# Designing a nanobody against a Coemansia ADF-H domain-containing protein

Target sequence: MACNLSDSQIAEAYSQVLSNDGIDWMVIGYGSTRDRLSLYASGDGGVTEMALHVPDEVVFCFISFEGSRVLVTHVAEKISGVQRARGLAHQKEVAGFFNHHDVTVNTAKPSELTPTMLRDKTRHLAIKKSK

Starting nanobody, numbered sequentially along the chain: QVQLQESGGGLVQAGGSLRLSCAASGRISTIATIGWFRQAPGKEREFVAAIRWRSGSTKYVDSVKGRFTISRDNSKNTVYLEMNSLKPEDTAVYYCGASNISRLSSASERRYNYWGQGTQVTVSS

Predicted starting complex, target first:
Amino acid sequence: MACNLSDSQIAEAYSQVLSNDGIDWMVIGYGSTRDRLSLYASGDGGVTEMALHVPDEVVFCFISFEGSRVLVTHVAEKISGVQRARGLAHQKEVAGFFNHHDVTVNTAKPSELTPTMLRDKTRHLAIKKSK
Amino acid sequence: QVQLQESGGGLVQAGGSLRLSCAASGRISTIATIGWFRQAPGKEREFVAAIRWRSGSTKYVDSVKGRFTISRDNSKNTVYLEMNSLKPEDTAVYYCGASNISRLSSASERRYNYWGQGTQVTVSS
């Protein structure tokens, strides 16, 4: 099962997050489509701001956090088994597109997206990069 | 797929007050910033104020600081511009715009993808 990542806004935002060019996070989602991802939002307010832009849907997030790049697969708790399976089936293709990520994280609630959680997931990488 | 509707404009005497509303509908999940701009006859559209849709952080042009307040009501998907101590030079058509980029560092209208129809504010001396 394939997804469509051809929206140029996705590639543009990805490049900007990677290079710290004015934004540090982005969120992509399906909108009303089954297999086409589009850019929902991006910004410069870190994980706390990004979490506020994670709707009750299946979305993928990419964030630069303390020198690490984190790819998030978010599947809201209320999402049906079919929609959940579709999103998880696309996860590998999305990870291939966001090929410069250091760690992947799965979430079900926006409240899980915190600096503490990301720091815990990236602590080893942050120590390595500082040396 | 985002629609914006301004309301609340009108005629007011100098020193008076108005509150503008910007009601958003459609794909609300893609709104990250709402901004107010204004355009006087013969002039370019200029930035007035902006607010991050989710966090509520704000930015103002210097000429309106202390007089104008931008705020949001997430339950109504509406942003307000409360304008106090109005001056004749505040006379303009006021537009609200929406962006999917949550960044206040640039006041450029080119960052905004969706616009309302505008509401006239006229301040008489």

All structures and binding changes here are computed predictions, not laboratory observations.

## CDR3 along the target's strand

Problem: The nanobody's I101 grazes target I23 and S42. Its S102 pairs backbones with target S42 and D44 and hydrogen-bonds to E49. Would swapping the starting design for an I101T, S102A candidate improve predicted binding?

Solution: No, it is a large setback. No reliable pose emerges, and this candidate alone cannot apportion the blame. The starting design remains the incumbent, the best so far.

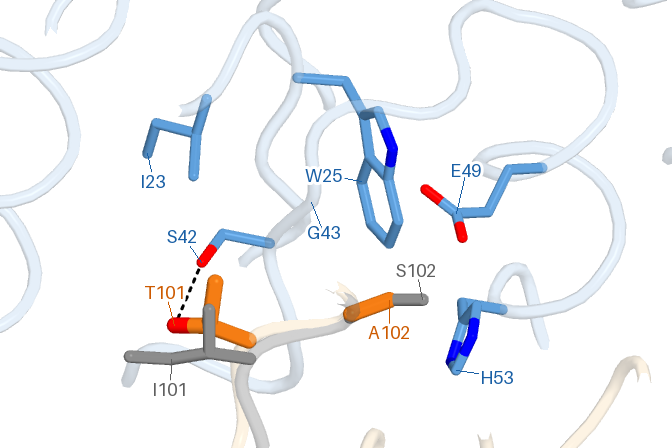
I101T and S102A near target I23, S42 and E49, with old side chains gray, new ones orange and target residues blue. Here and below, any dashes link polar atoms that lie close in one sampled model; the text follows the consensus of the predictions, so the two can differ.

Problem: If S102A, at that same contact with target S42, D44 and E49, were the only difference from the incumbent, would binding remain the same?

Solution: No, it is predicted to decrease. Alanine keeps only the backbone pairing with S42. Serine's hydroxyl probably helps anchor the loop through E49.

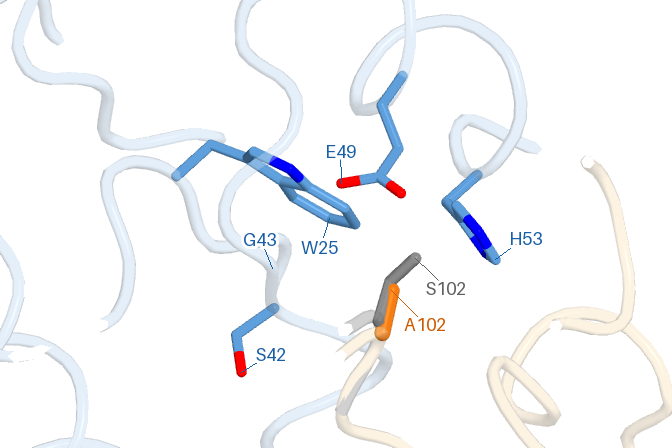
S102A near target S42, G43 and E49.

Problem: In CDR3, N100 pairs backbones with target S42, while R103 rests against target G22 and D44 and hydrogen-bonds to G22's backbone. State how N100D with R103E alters the interaction.

Solution: The modelled interaction is greatly diminished, leaving no credible pose. Two new negative charges may be repelled by this acidic surface, though their effects cannot be separated.

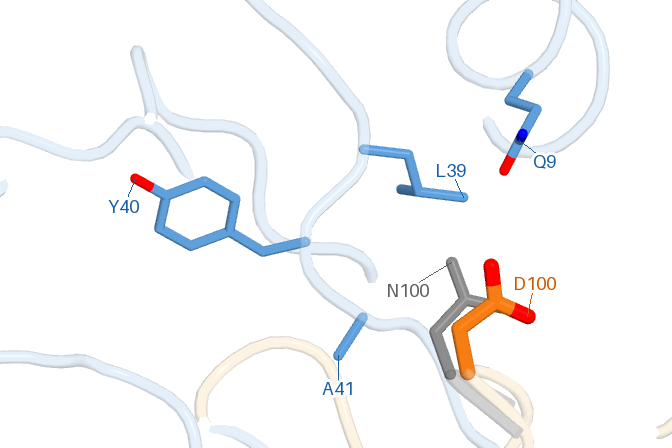
N100D, laid onto the earlier pose, near target Q9, L39, Y40 and A41.

## The target's H53 patch and neighbouring strand

Problem: R54 in CDR2 lies against target L52 and H53. Will R54W let the binder engage the target more strongly?

Solution: Yes, more strongly by prediction, and this candidate becomes the incumbent. Tryptophan touches the same residues, and binder R27 gains a hydrogen bond to target Y40. A broad aromatic ring probably covers leucine and histidine better than a flexible, charged chain.

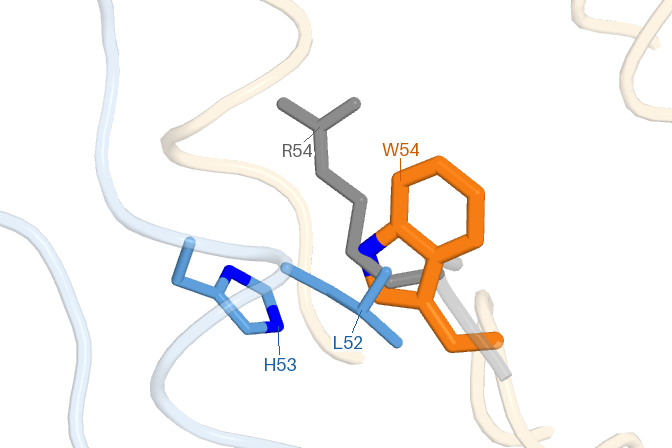
R54W beside target L52 and H53.

Problem: A32 in CDR1 makes only glancing contact with target H53. Predict the outcome of A32S on complex formation.

Solution: Complex formation is predicted to be strongly disfavoured, with no dependable pose. So faint a contact does not explain this; perhaps the hydroxyl upsets the loop's packing.

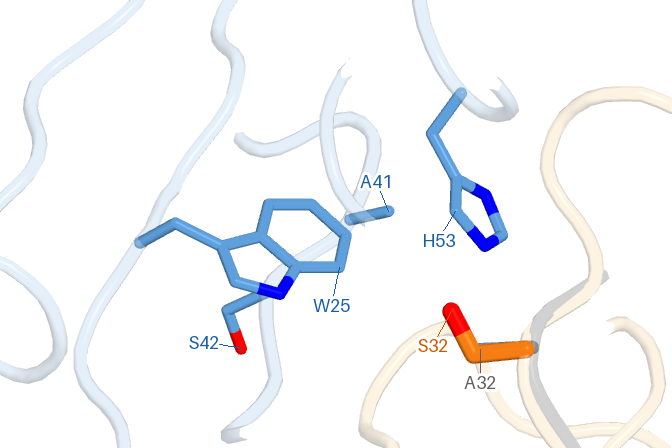
A32S, laid onto the earlier pose, near target W25, A41, S42 and H53.

Problem: Binder N100 pairs backbones with target S42. True or false: N100V makes the nanobody a weaker binder.

Solution: True, it is predicted to become much weaker. Valine keeps the pairing and touches target Y40, and binder S29 reaches target P55, but binder S102 loses its backbone bond to D44. A nonpolar side chain here may shift CDR3 unfavourably.

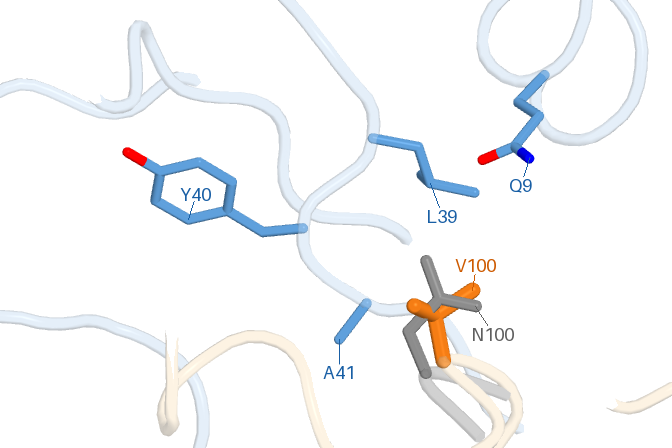
N100V near target L39, Y40 and A41.

Problem: R52 in CDR2 forms a salt bridge with target D44, and binder N100 lies along S42. Would an R52S, N100L candidate improve on the incumbent?

Solution: No, it is a large predicted setback, and the pose becomes uncertain. Serine cannot form the salt bridge and leucine lacks asparagine's polar amide, so either mutation or both could be responsible.

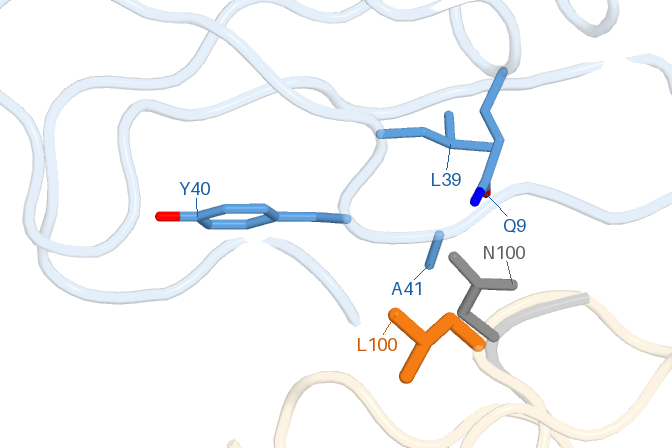
N100L, laid onto the earlier pose, near target L39, Y40 and A41.

Problem: Binder S102 bonds to target S42, D44 and E49. If S102L were the only difference from the incumbent, would binding remain the same?

Solution: No, computed binding falls sharply, with no trustworthy pose. Leucine lacks the hydroxyl, as alanine does, and probably also crowds a tight, polar site.

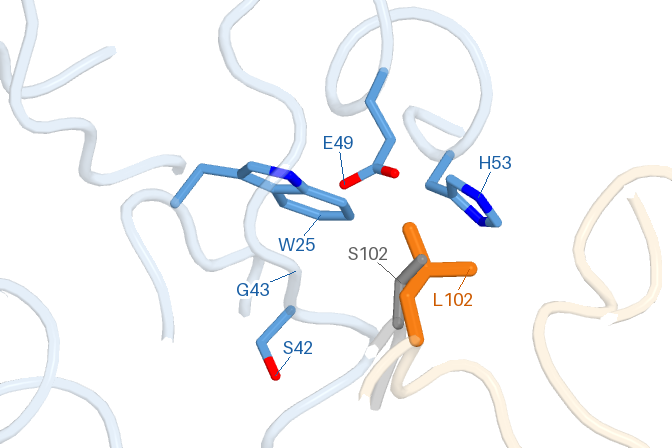
S102L near target W25, S42, E49 and H53.

## Where CDR1 and CDR3 meet the target

Problem: S29 in CDR1 hydrogen-bonds through its backbone to target H53. State how S29F alters the interaction.

Solution: The predicted interaction is enhanced, and the incumbent now carries both R54W and S29F. Phenylalanine keeps the backbone bond and settles against target Y40 and P55, likely burying ring surfaces that serine is too small to cover.

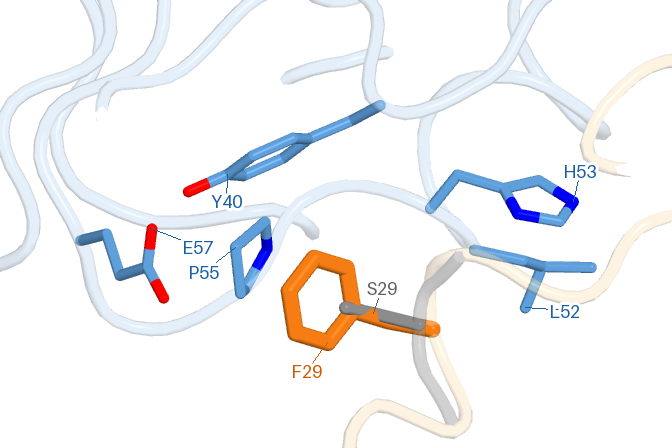
S29F among target Y40, H53 and P55.

Problem: I31 in CDR1 only brushes target H53. Will I31N let the binder engage the target more strongly?

Solution: No, much less strongly by prediction, and no convincing pose is found. The contacts offer little explanation, though isoleucine may provide nonpolar support for the loop.

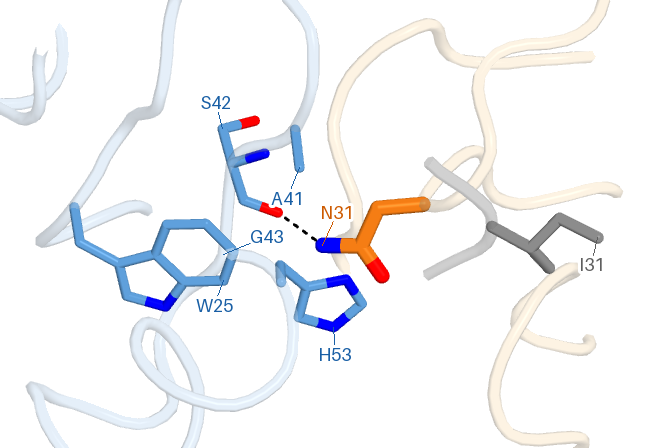
I31N near target W25, A41, S42 and H53.

Problem: Binder S102 now pairs backbones with target S42 and hydrogen-bonds to E49. Predict the outcome of S102R on complex formation.

Solution: Complex formation is predicted to be heavily disfavoured, without a reliable pose. A positive charge might seem to suit target D44 and E49, but arginine, like leucine, is probably too large.

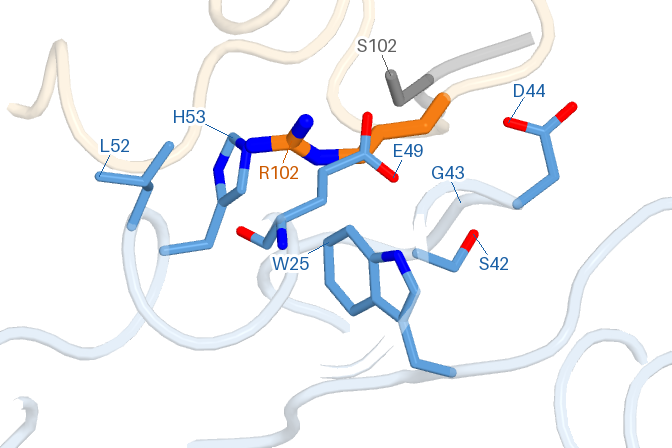
S102R, laid onto the earlier pose, near target S42, D44 and E49.

Problem: T30 in CDR1 rests on target Y40, and I101 in CDR3 grazes target I23 and S42. True or false: T30I with I101T makes the nanobody a weaker binder.

Solution: False, it becomes a stronger binder in the model, and both mutations join the incumbent. I30 lightly touches target Y40, A41 and H53, while T101 hydrogen-bonds to S42's side chain and backbone. Binder F29 now also leans on H53, N100 trades a bond to L39's backbone for one to Y40's, and S102 gains one to D44's backbone.

The richer polar network may explain the gain, but neither mutation is tested alone. I101T also appears in the poorly scoring first candidate, so its effect may depend on its neighbours.

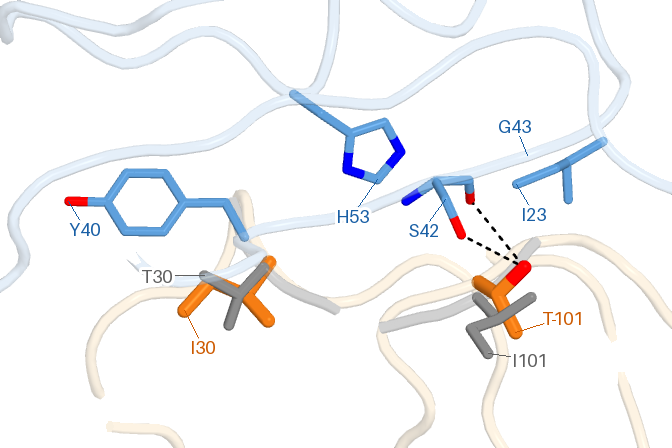
T30I and I101T near target I23, Y40, S42 and H53.

Problem: Binder S102 hydrogen-bonds to target S42, D44 and E49. Binder R103 lies against target G22 and I23 and holds D21 through a salt bridge and a bond to its backbone. Would an S102G, R103K candidate improve on the incumbent?

Solution: No, it is a predicted setback. Glycine keeps only the pairing with S42, lysine touches only G22, and binder T101 loses its bonds to S42. Binder R52 gains a salt bridge to E49 and N100 a bond to L39's backbone, apparently too little compensation. Either mutation could be loosening CDR3.

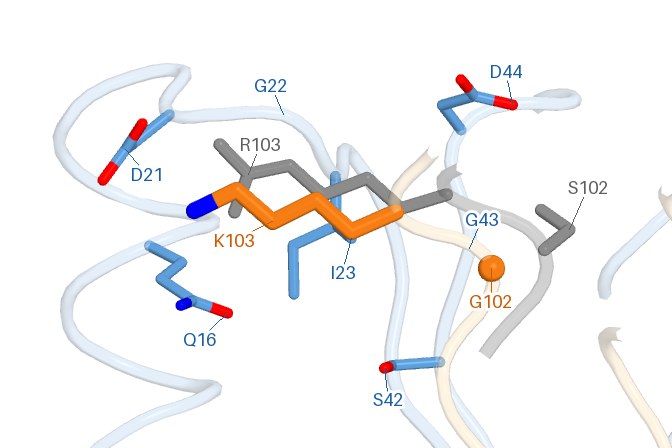
S102G and R103K near target D21, G22, S42 and D44.

Problem: In this incumbent, S102 bonds to target D44 and E49 besides pairing with S42. If S102A were the only difference, would binding remain the same?

Solution: No, it is again predicted to decrease. Alanine pairs backbones with S42 and D44 but merely rests against E49. Binder T101 loses its bond to S42's backbone and R103 its salt bridge to D21, although R52 gains one to E49 and R103 bonds to G22's backbone. The hydroxyl seems to help position its neighbours too.

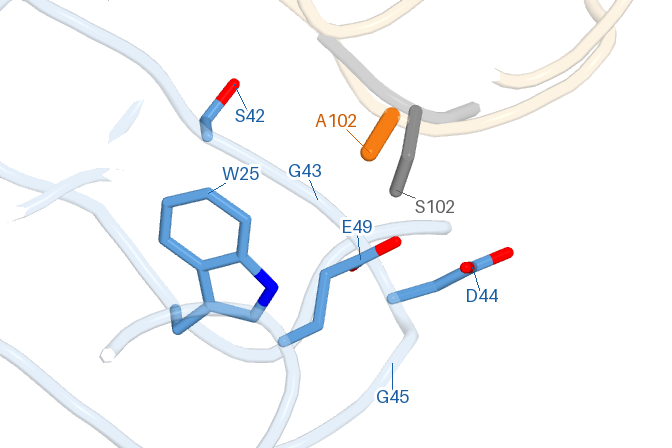
S102A near target S42, D44 and E49.

## CDR2 against the target's helix and acidic loop

Problem: Binder W54 covers target L52 and H53 and now hydrogen-bonds to H53. State how the reversion W54R alters the interaction.

Solution: The predicted interaction is greatly diminished. Arginine keeps contact with L52 but loses H53, while binder N100 regains its bond to L39's backbone. This supports the inference that tryptophan's ring suits the patch.

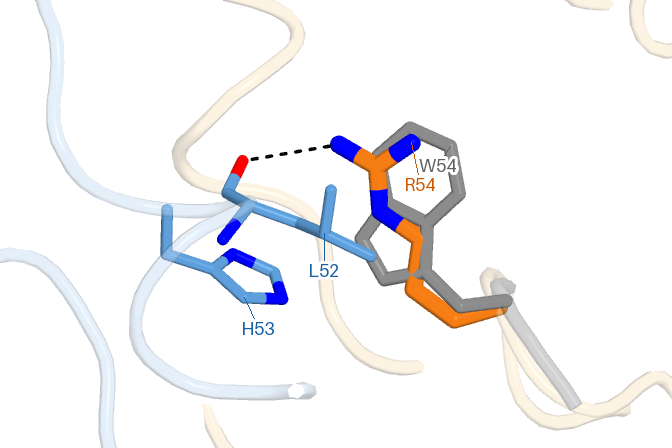
W54R beside target L52 and H53.

Problem: Binder R52 forms a salt bridge with target D44. Will R52K let the binder engage the target more strongly?

Solution: No, about as strongly by prediction, so the incumbent stays. Lysine preserves the salt bridge, suggesting that either positive side chain can serve here.

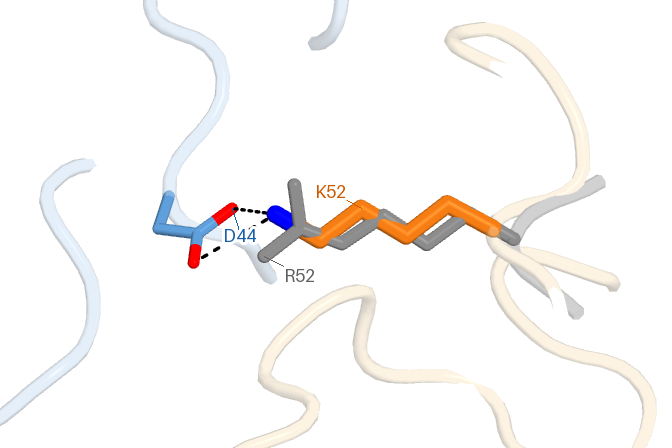
R52K beside target D44.

## The whole interface

The best design carries S29F, T30I, R54W and I101T. It is predicted to bind far better than the starting nanobody, with a confidently modelled interface.

Final sequence: QVQLQESGGGLVQAGGSLRLSCAASGRIFIIATIGWFRQAPGKEREFVAAIRWWSGSTKYVDSVKGRFTISRDNSKNTVYLEMNSLKPEDTAVYYCGASNTSRLSSASERRYNYWGQGTQVTVSS

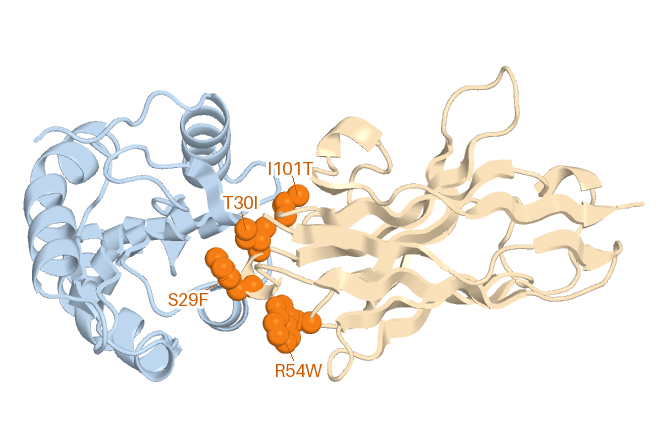
The final complex, with the target pale blue, the binder pale orange and side chains that differ from the start as orange spheres.

The predictions favour aromatic side chains around target H53: phenylalanine at binder position 29, which also covers Y40 and P55, and tryptophan at 54, which also covers L52. Along the target's Y40 to D44 stretch, they favour compact polar residues at binder positions 100 to 102. N100 and S102 pair backbones with S42, and S102 also bonds to D44 and E49. T101 adds bonds to S42, though its benefit appears only together with I30.

Positive charges meet the target's acidic residues: arginine or lysine at binder position 52 for D44, R103 for D21, and R27, untested by mutation, for E57. The predictions argue against adding bulk or removing the hydroxyl at 102, valine at 100, acids at 100 and 103 together, and polar replacements for binder I31 and A32, however slight their contacts look.